Designing a minibinder against a Schistosoma EH domain binding protein

The target is EH domain binding protein, variant 2, from Schistosoma, possibly just one domain of it.

Target sequence: MAYEPGTALEEELLRRWFILVNKKNALIHRGFQLSIMEKEDDLKKKMKMLQDELRSILSVEDYLKTDNDRRREDLLLQDLVRLVNERDDIIQELDLHEKVLAEELELEQNAGYMSYGRRRIDKSCVLQ

Starting minibinder: DKRLRLYIKAAKKWAEYYRAQGGLDMQSKETTKLIMKKAIQYMKKHGLEHKLSDLDEIEEMLNN

Predicted complex (target, then binder):
Amino acid sequence: MAYEPGTALEEELLRRWFILVNKKNALIHRGFQLSIMEKEDDLKKKMKMLQDELRSILSVEDYLKTDNDRRREDLLLQDLVRLVNERDDIIQELDLHEKVLAEELELEQNAGYMSYGRRRIDKSCVLQ
Amino acid sequence: DKRLRLYIKAAKKWAEYYRAQGGLDMQSKETTKLIMKKAIQYMKKHGLEHKLSDLDEIEEMLNN
Repeated sequence: MAYEPGTALEEELLRRWFILVNKKNALIHRGFQLSIMEKEDDLKKKMKMLQDELRSILSVEDYLKTDNDRRREDLLLQDLVRLVNERDDIIQELDLHEKVLAEELELEQNAGYMSYGRRRIDKSCVLQ
Repeated sequence: DKRLRLYIKAAKKWAEYYRAQGGLDMQSKETTKLIMKKAIQYMKKHGLEHKLSDLDEIEEMLNN
């Protein structure tokens, strides 16, 4: 009975590599999720800090405000705008991530259809 | 005038965030109100009281 270790071994190695690619992609997606959660937490902390600063500035009567107080108000305005932009950036990152996930799902569905999954697996392993 | 537009933009985006959270996030509601107070202060300081109506949409977002 002839033993053909190359064929069976190659199929097992390709299967293991496909499993490793899927695990790597799952870890990349988990890393993205943790990054977004961290950015959201940082944003909430900044919102609290800005809210406290706004209350402090509003408690001072306008005729009592110094030039330094007005400079602080200017910086606060810039930070308020920066927070809005930061939120928009988080939303854009989520949109991009959802597109990447959709593309990866389509590739996984197609990979089971193609007999030469090695070429498709190699292209899927090029992570951007 | 550019700063006033930034105040209004920031208040509007924070009000939209409040609405997206189902009207349950009191921090975003209070922050929106504080930004609006700053915008009103700016309008009074720079003679722009005719633009106070620009805040009406934002107030509506906070109350619904």

All structures and changes in binding described here are computational predictions, not experimental observations.

1. Y17L is expected to bind about as well as the starting design, which remains the incumbent. Tyr17, on the binder's first helix, rests against target Arg87, and leucine does the same. In this background, a sizeable aliphatic side chain seems able to stand in for the ring.

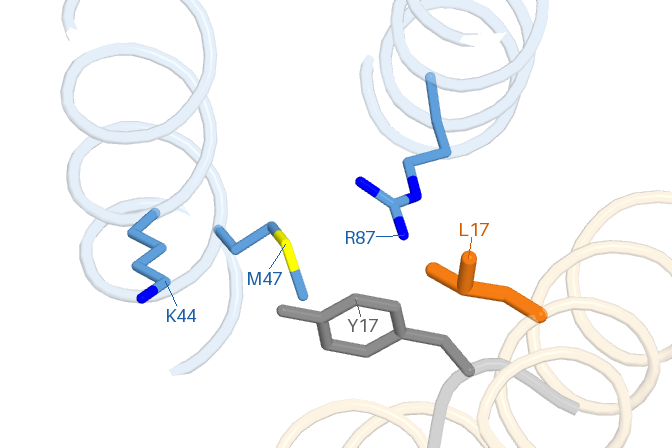
Y17L near target Lys44, Met47 and Arg87, with the old side chain in gray, the new one in orange and target residues in blue. Only one of the repeated predictions is pictured each time, with dashes for its possible hydrogen bonds; the text counts only contacts that most of the models share.

2. T31Q leaves the design about as likely to bind, by the model, and is not kept. Thr31, on the binder's second helix, only grazes target Gln51 and Leu54. The mutant cannot be placed reliably on the target, so there is no telling what glutamine does there.

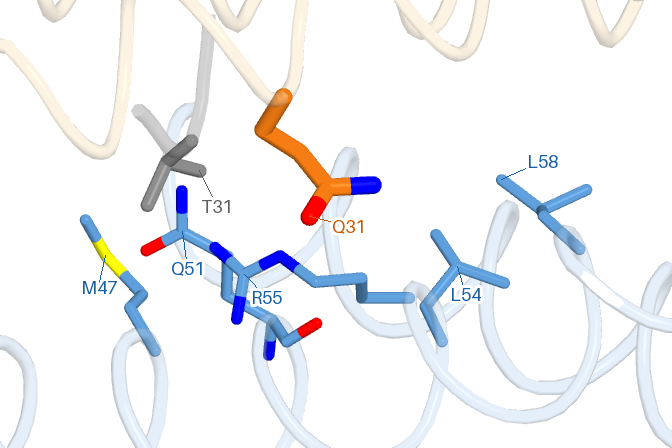
T31Q with target Gln51, Leu54 and Arg55 among its surroundings.

3. With E16K, predicted binding is essentially unchanged, and the incumbent stays. Neither glutamate nor lysine at this first-helix position holds a lasting contact with the target, which probably explains why reversing the charge matters so little. Elsewhere, binder Trp14 picks up a contact with target Arg87, to no evident benefit.

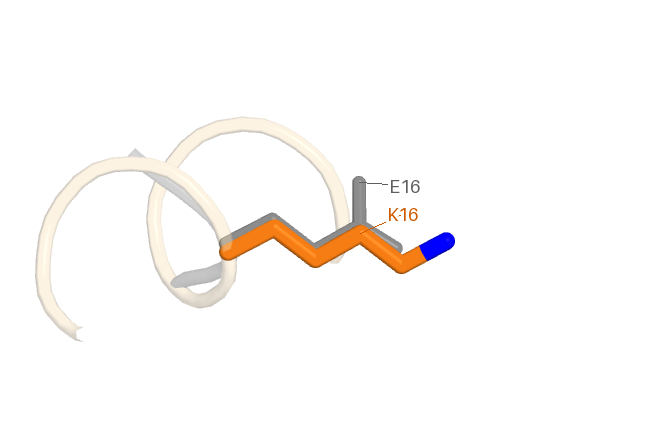
E16K, with the old binder laid onto the new pose and no target residue close enough to draw.

4. K13D is expected to make a weaker binder and is dropped. Lys13, on the binder's first helix, lies against target Val84 and forms a salt bridge with target Asp88. The mutant's pose is uncertain, but chemistry suggests a cause: aspartate lacks lysine's long hydrocarbon stem and would bring a negative charge toward an acidic partner.

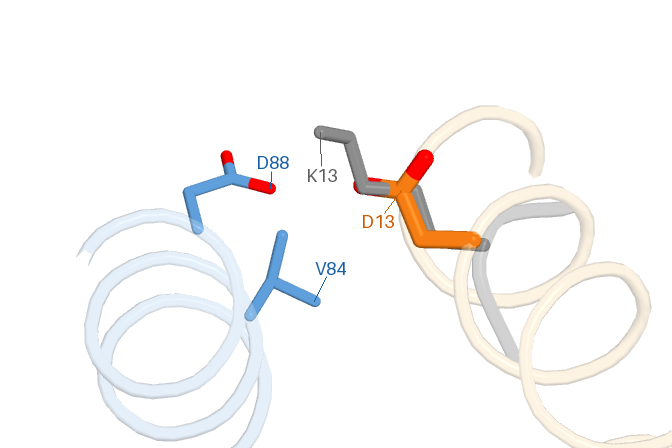
K13D beside target Val84 and Asp88.

5. The Q41E mutant is neither more nor less likely to bind, by the model, so Gln41 stays. This residue on the binder's second helix just brushes target Leu58, while glutamate makes no steady contact. A hydrogen bond appears between binder Gln27 and target Gln51 without changing the overall result.

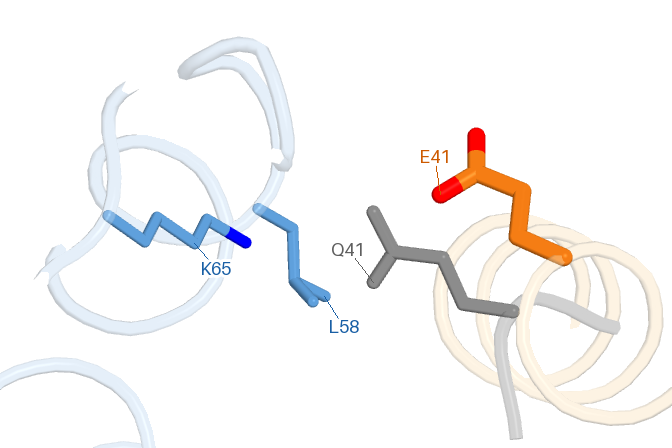
Q41E shown with target Leu58 and Lys65.

6. Q41K is also expected to bind much like the incumbent and is not adopted. Lysine skims target Leu58, as glutamine does, and reaches lightly to target Val60. Since either charge is tolerated, binder position 41 appears too peripheral to matter much.

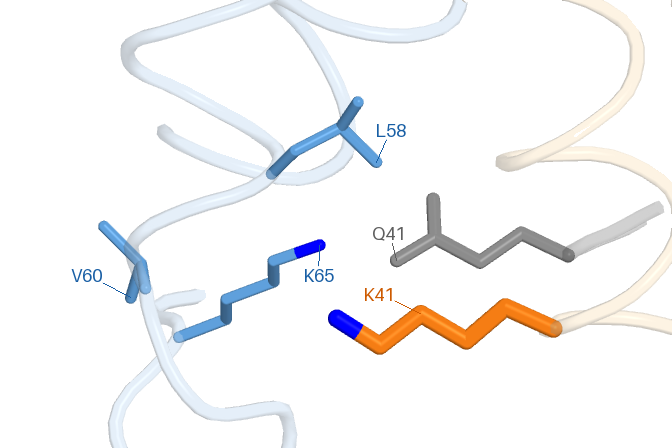
Q41K shown with target Leu58, Val60 and Lys65.

7. T31I is more likely to bind, by the model, and becomes the incumbent. Where threonine hardly reaches target Gln51 and Leu54, isoleucine sits firmly against both and against Arg55. It keeps threonine's branched shape but is larger and nonpolar, which plausibly suits the leucine and the hydrocarbon portions of its polar neighbors. Glutamine gave no gain here, so extra length alone seems insufficient. Elsewhere, binder Lys9 and Lys13 gain contact with target Val81, and binder Ala10 with target Leu77, although binder Lys38 loses its salt bridge to target Glu73.

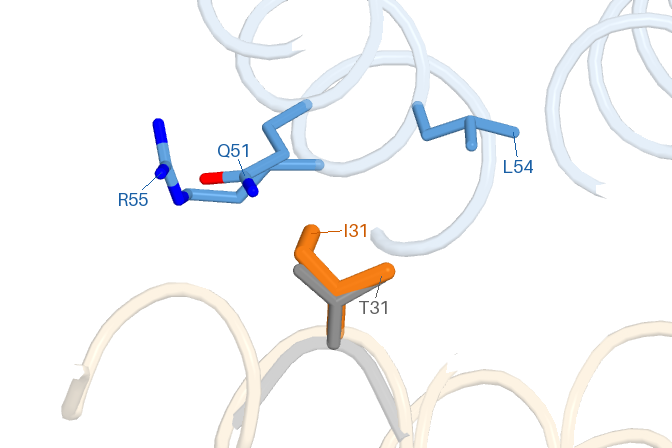
T31I with target Gln51, Leu54 and Arg55, the old binder laid onto the new pose.

8. A20Y is expected to be a far weaker binder than the T31I incumbent and is discarded. Ala20, on the binder's first helix, lightly touches target Arg87, whereas tyrosine finds no stable partner and the binder shifts. Some contacts form, including a hydrogen bond from binder Glu30 to target Gln51. However, binder Arg3 and Tyr7 lose their links to target Glu73, and binder Leu6 leaves target Asp74. The ring may simply not fit in the original arrangement.

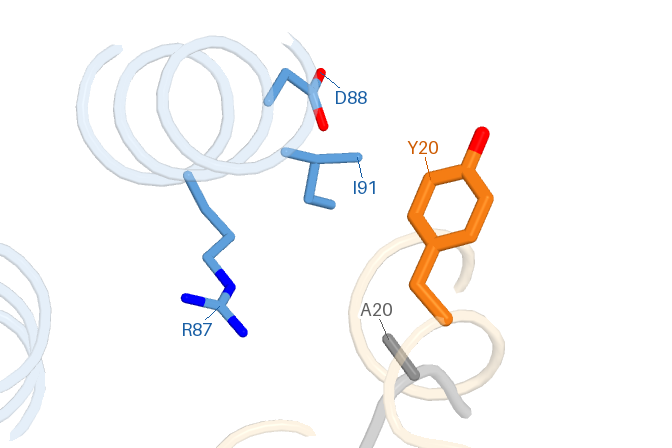
A20Y near target Arg87, Asp88 and Ile91.

9. K9L makes no appreciable difference to predicted binding and is not carried forward. Lysine and leucine at this first-helix position both lean on target Val81. The lysine's hydrocarbon stem probably already supplies what leucine can offer.

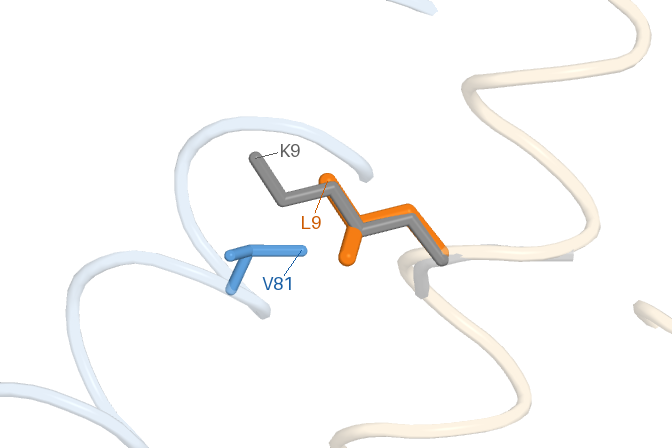
K9L next to target Val81.

10. W14Q is expected to be a far stronger binder, and it joins T31I in the new incumbent. Trp14, on the binder's first helix, lies across target Met47, Gln51, Leu80 and Val84. Glutamine retains the Leu80 contact and hydrogen bonds to Gln51. Binder Gln27 also gains a hydrogen bond to the backbone of target Lys48, while binder Glu16 comes close to the like-charged target Asp88. A reasonable reading is that the smaller polar side chain satisfies Gln51 and lets the helices seat better, even though tryptophan touches more of the target.

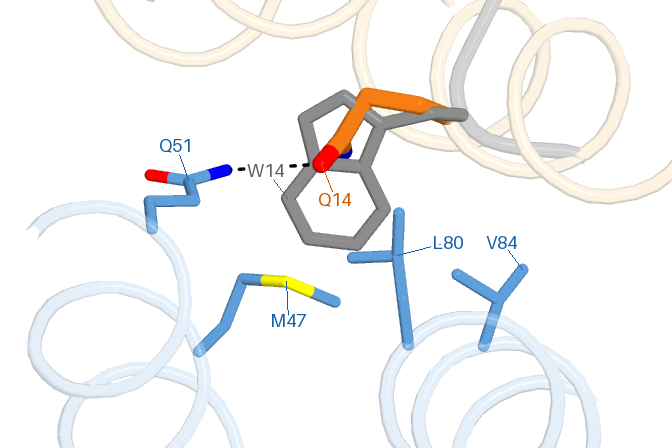
W14Q among target Met47, Gln51, Leu80 and Val84.

11. A20I makes the design much less likely to bind, by the model, so alanine is retained. The faint contact with target Arg87 disappears, isoleucine holds none of its own, and the pose shifts. Binder Ala10, Lys13 and Gln14 find new contacts, but binder Arg3 loses its salt bridges to target Glu73 and Asp74, and binder Leu6 comes off Asp74. Tyrosine caused similar trouble, suggesting that bulk at position 20 dislodges the opposite end of the helix.

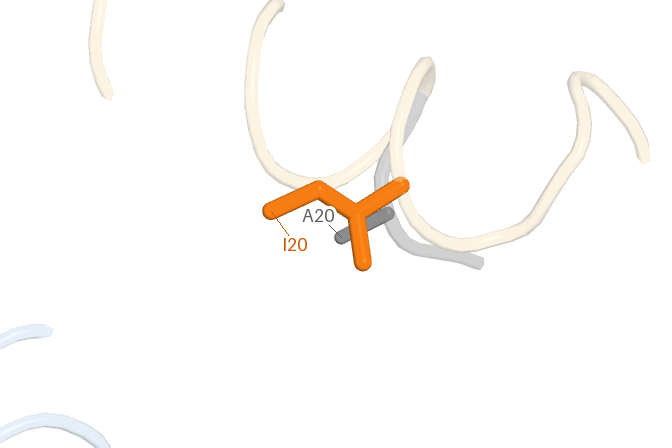
A20I, with the old binder laid onto the new pose and no target residue within drawing range.

12. K9L, now tried alongside Gln14, is again expected to bind about as well as the incumbent, which stays. Both side chains contact target Val81, so the change at binder position 14 does not seem to have created a preference for leucine here.

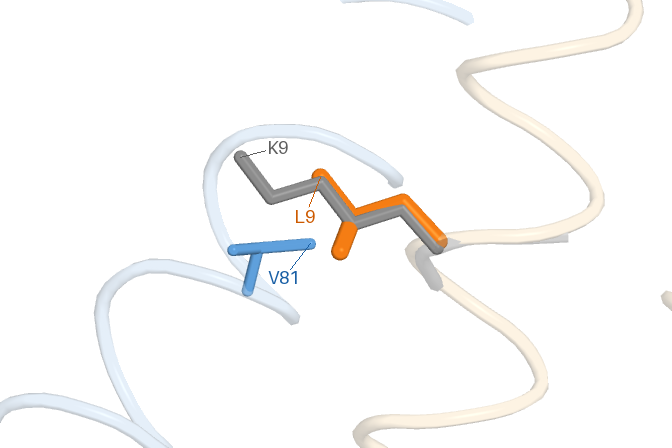
K9L and the neighboring target Val81.

13. Y17S yields a design expected to bind much more weakly, and it is rejected. In the incumbent, binder Tyr17 spreads over target Met47, Val84 and Arg87. Serine offers a hydrogen bond to Arg87 but gives up that packing, probably because it is too small to cover the patch. Binder Gln27 also loses its contacts with target Lys48 and Arg55. Binder Glu16 no longer sits near target Asp88, but any relief from repulsion evidently fails to compensate.

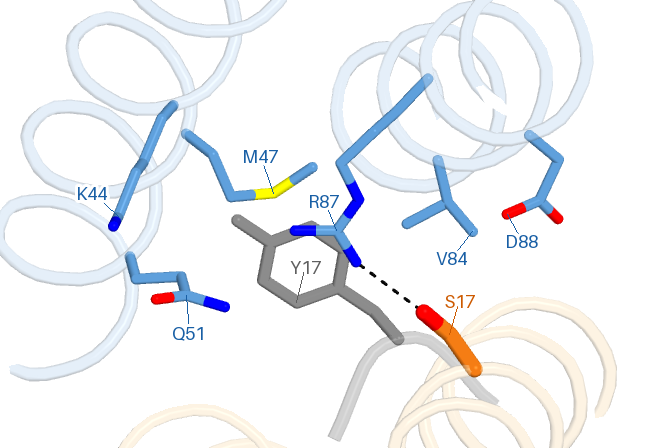
Y17S with surrounding target residues, including Met47, Val84 and Arg87.

14. By the model, L34M is about as likely to bind as the incumbent, and leucine stays. Leu34, on the binder's second helix, nestles against target Arg55 and Leu58. Methionine keeps both contacts and extends to target Ser59, while binder Gln27 loses its hydrogen bond to the backbone of target Lys48. Either hydrophobic side chain appears adequate.

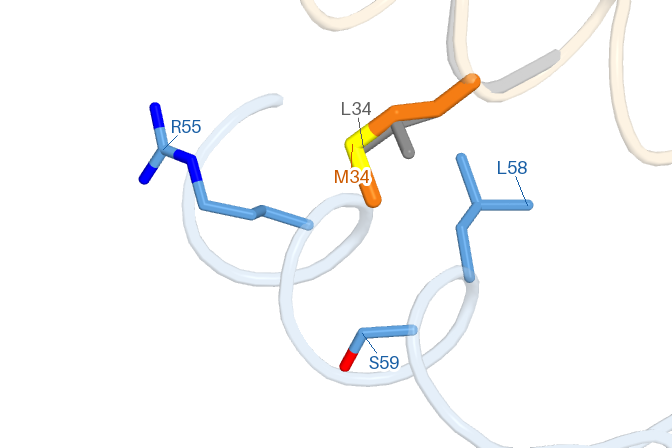
L34M beside target Arg55, Leu58 and Ser59.

15. Predicted binding holds level with K9A, and the incumbent is unchanged. Alanine scarcely reaches target Val81, against which lysine rests. Taken with the leucine mutants, this suggests that the contact from binder position 9 contributes little.

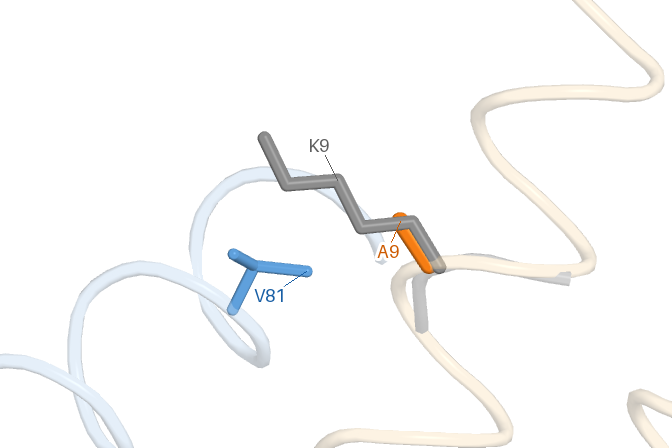
K9A next to target Val81.

16. Q14R is far less likely to bind, by the model, and is set aside. Binder Gln14 hydrogen bonds to target Gln51 and touches target Leu80, but the arginine mutant has no dependable pose to compare. Arginine may be too long, or its charge poorly accommodated beside the target's nonpolar residues. Glutamine's advantage over both tryptophan and arginine points to a site that prefers moderate size and neutral polarity.

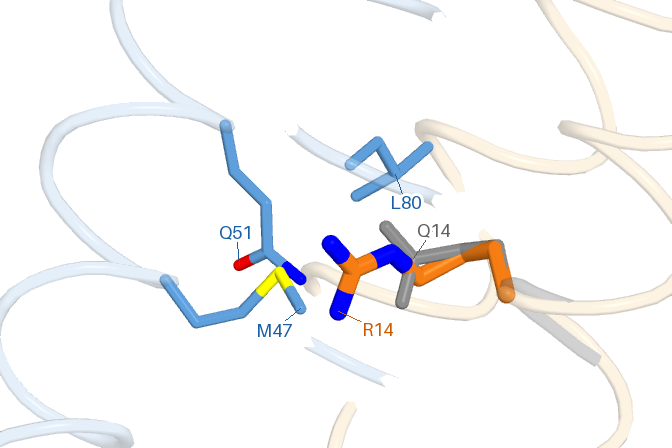
Q14R laid onto the earlier design's pose, with target Met47, Gln51 and Leu80.

17. R3N is expected to be a much weaker binder, so arginine remains. Arg3, near the start of the binder's first helix, forms salt bridges with target Glu73 and Asp74. Asparagine, shorter and uncharged, keeps no steady hold on the target. The binder shifts, and its Leu6 loses contact with target Asp74, Leu77 and Gln78. New contacts from binder Ala10 and Gln14 do not make up the loss, suggesting that the salt bridges anchor this end of the helix.

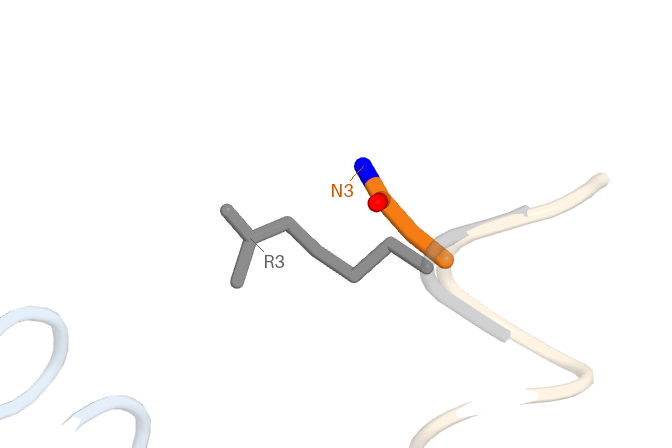
R3N, with the old binder laid onto the new pose and no target residue near enough to show.

18. With Y17R, the design is much less likely to bind, by the model, and the incumbent stands. Tyrosine's coverage of target Met47 and Val84 is lost, and the binder adopts a different pose. The new arginine forms a salt bridge with target Glu40 but also lies against the positively charged target Arg87. Lost packing and charge repulsion are both plausible causes. Together with serine, and leucine in the starting background, this suggests that binder position 17 needs substantial nonpolar surface.

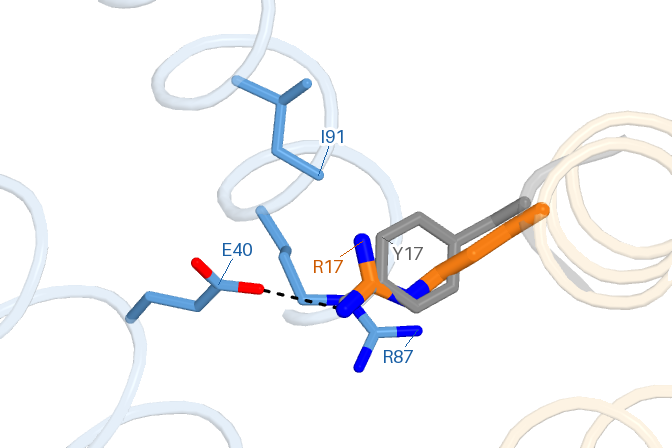
Y17R with target Glu40, Arg87 and Ile91, the old binder laid onto the new pose.

The best design overall carries T31I and W14Q. It is expected to be a far stronger binder than the starting design, and its interface is predicted with confidence.

Final sequence: DKRLRLYIKAAKKQAEYYRAQGGLDMQSKEITKLIMKKAIQYMKKHGLEHKLSDLDEIEEMLNN

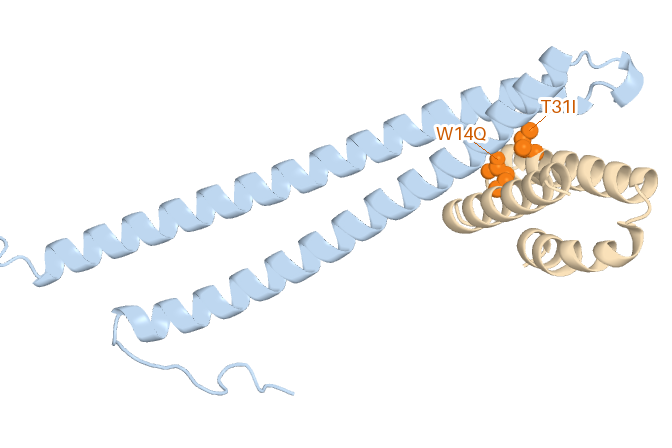
The whole final complex, with the target in pale blue, the binder in pale orange and the side chains that differ from the start as orange spheres.

For this target, the predictions favor a first binder helix held at several points. Position 3 wants a long, positive side chain such as arginine to meet target Glu73 and Asp74. Position 13 prefers lysine to aspartate, and in the final design that lysine lies along target Val81 and Val84 and hydrogen bonds to Asn85. Position 14 does best with glutamine, paired with target Gln51. Position 17 wants a large, uncharged side chain such as tyrosine over target Met47, Val84 and Arg87. Binder Leu6, Tyr7 and Ala10 gather around target Leu77, though no mutation tests their importance.

On the second helix, the predictions favor hydrophobic side chains: isoleucine at position 31 against target Gln51, Leu54 and Arg55, and leucine or methionine at position 34 against target Arg55 and Leu58. Binder Gln27, Ser28, Glu30 and Lys38 add polar contacts that are likewise untested. Binder positions 9, 16 and 41 tolerate the substitutions tried but gain nothing from them. By the model, the things to avoid in the binder are bulk at 20, loss of the arginine at 3, an acid at 13, tryptophan or arginine at 14, and a tiny or positively charged residue at 17.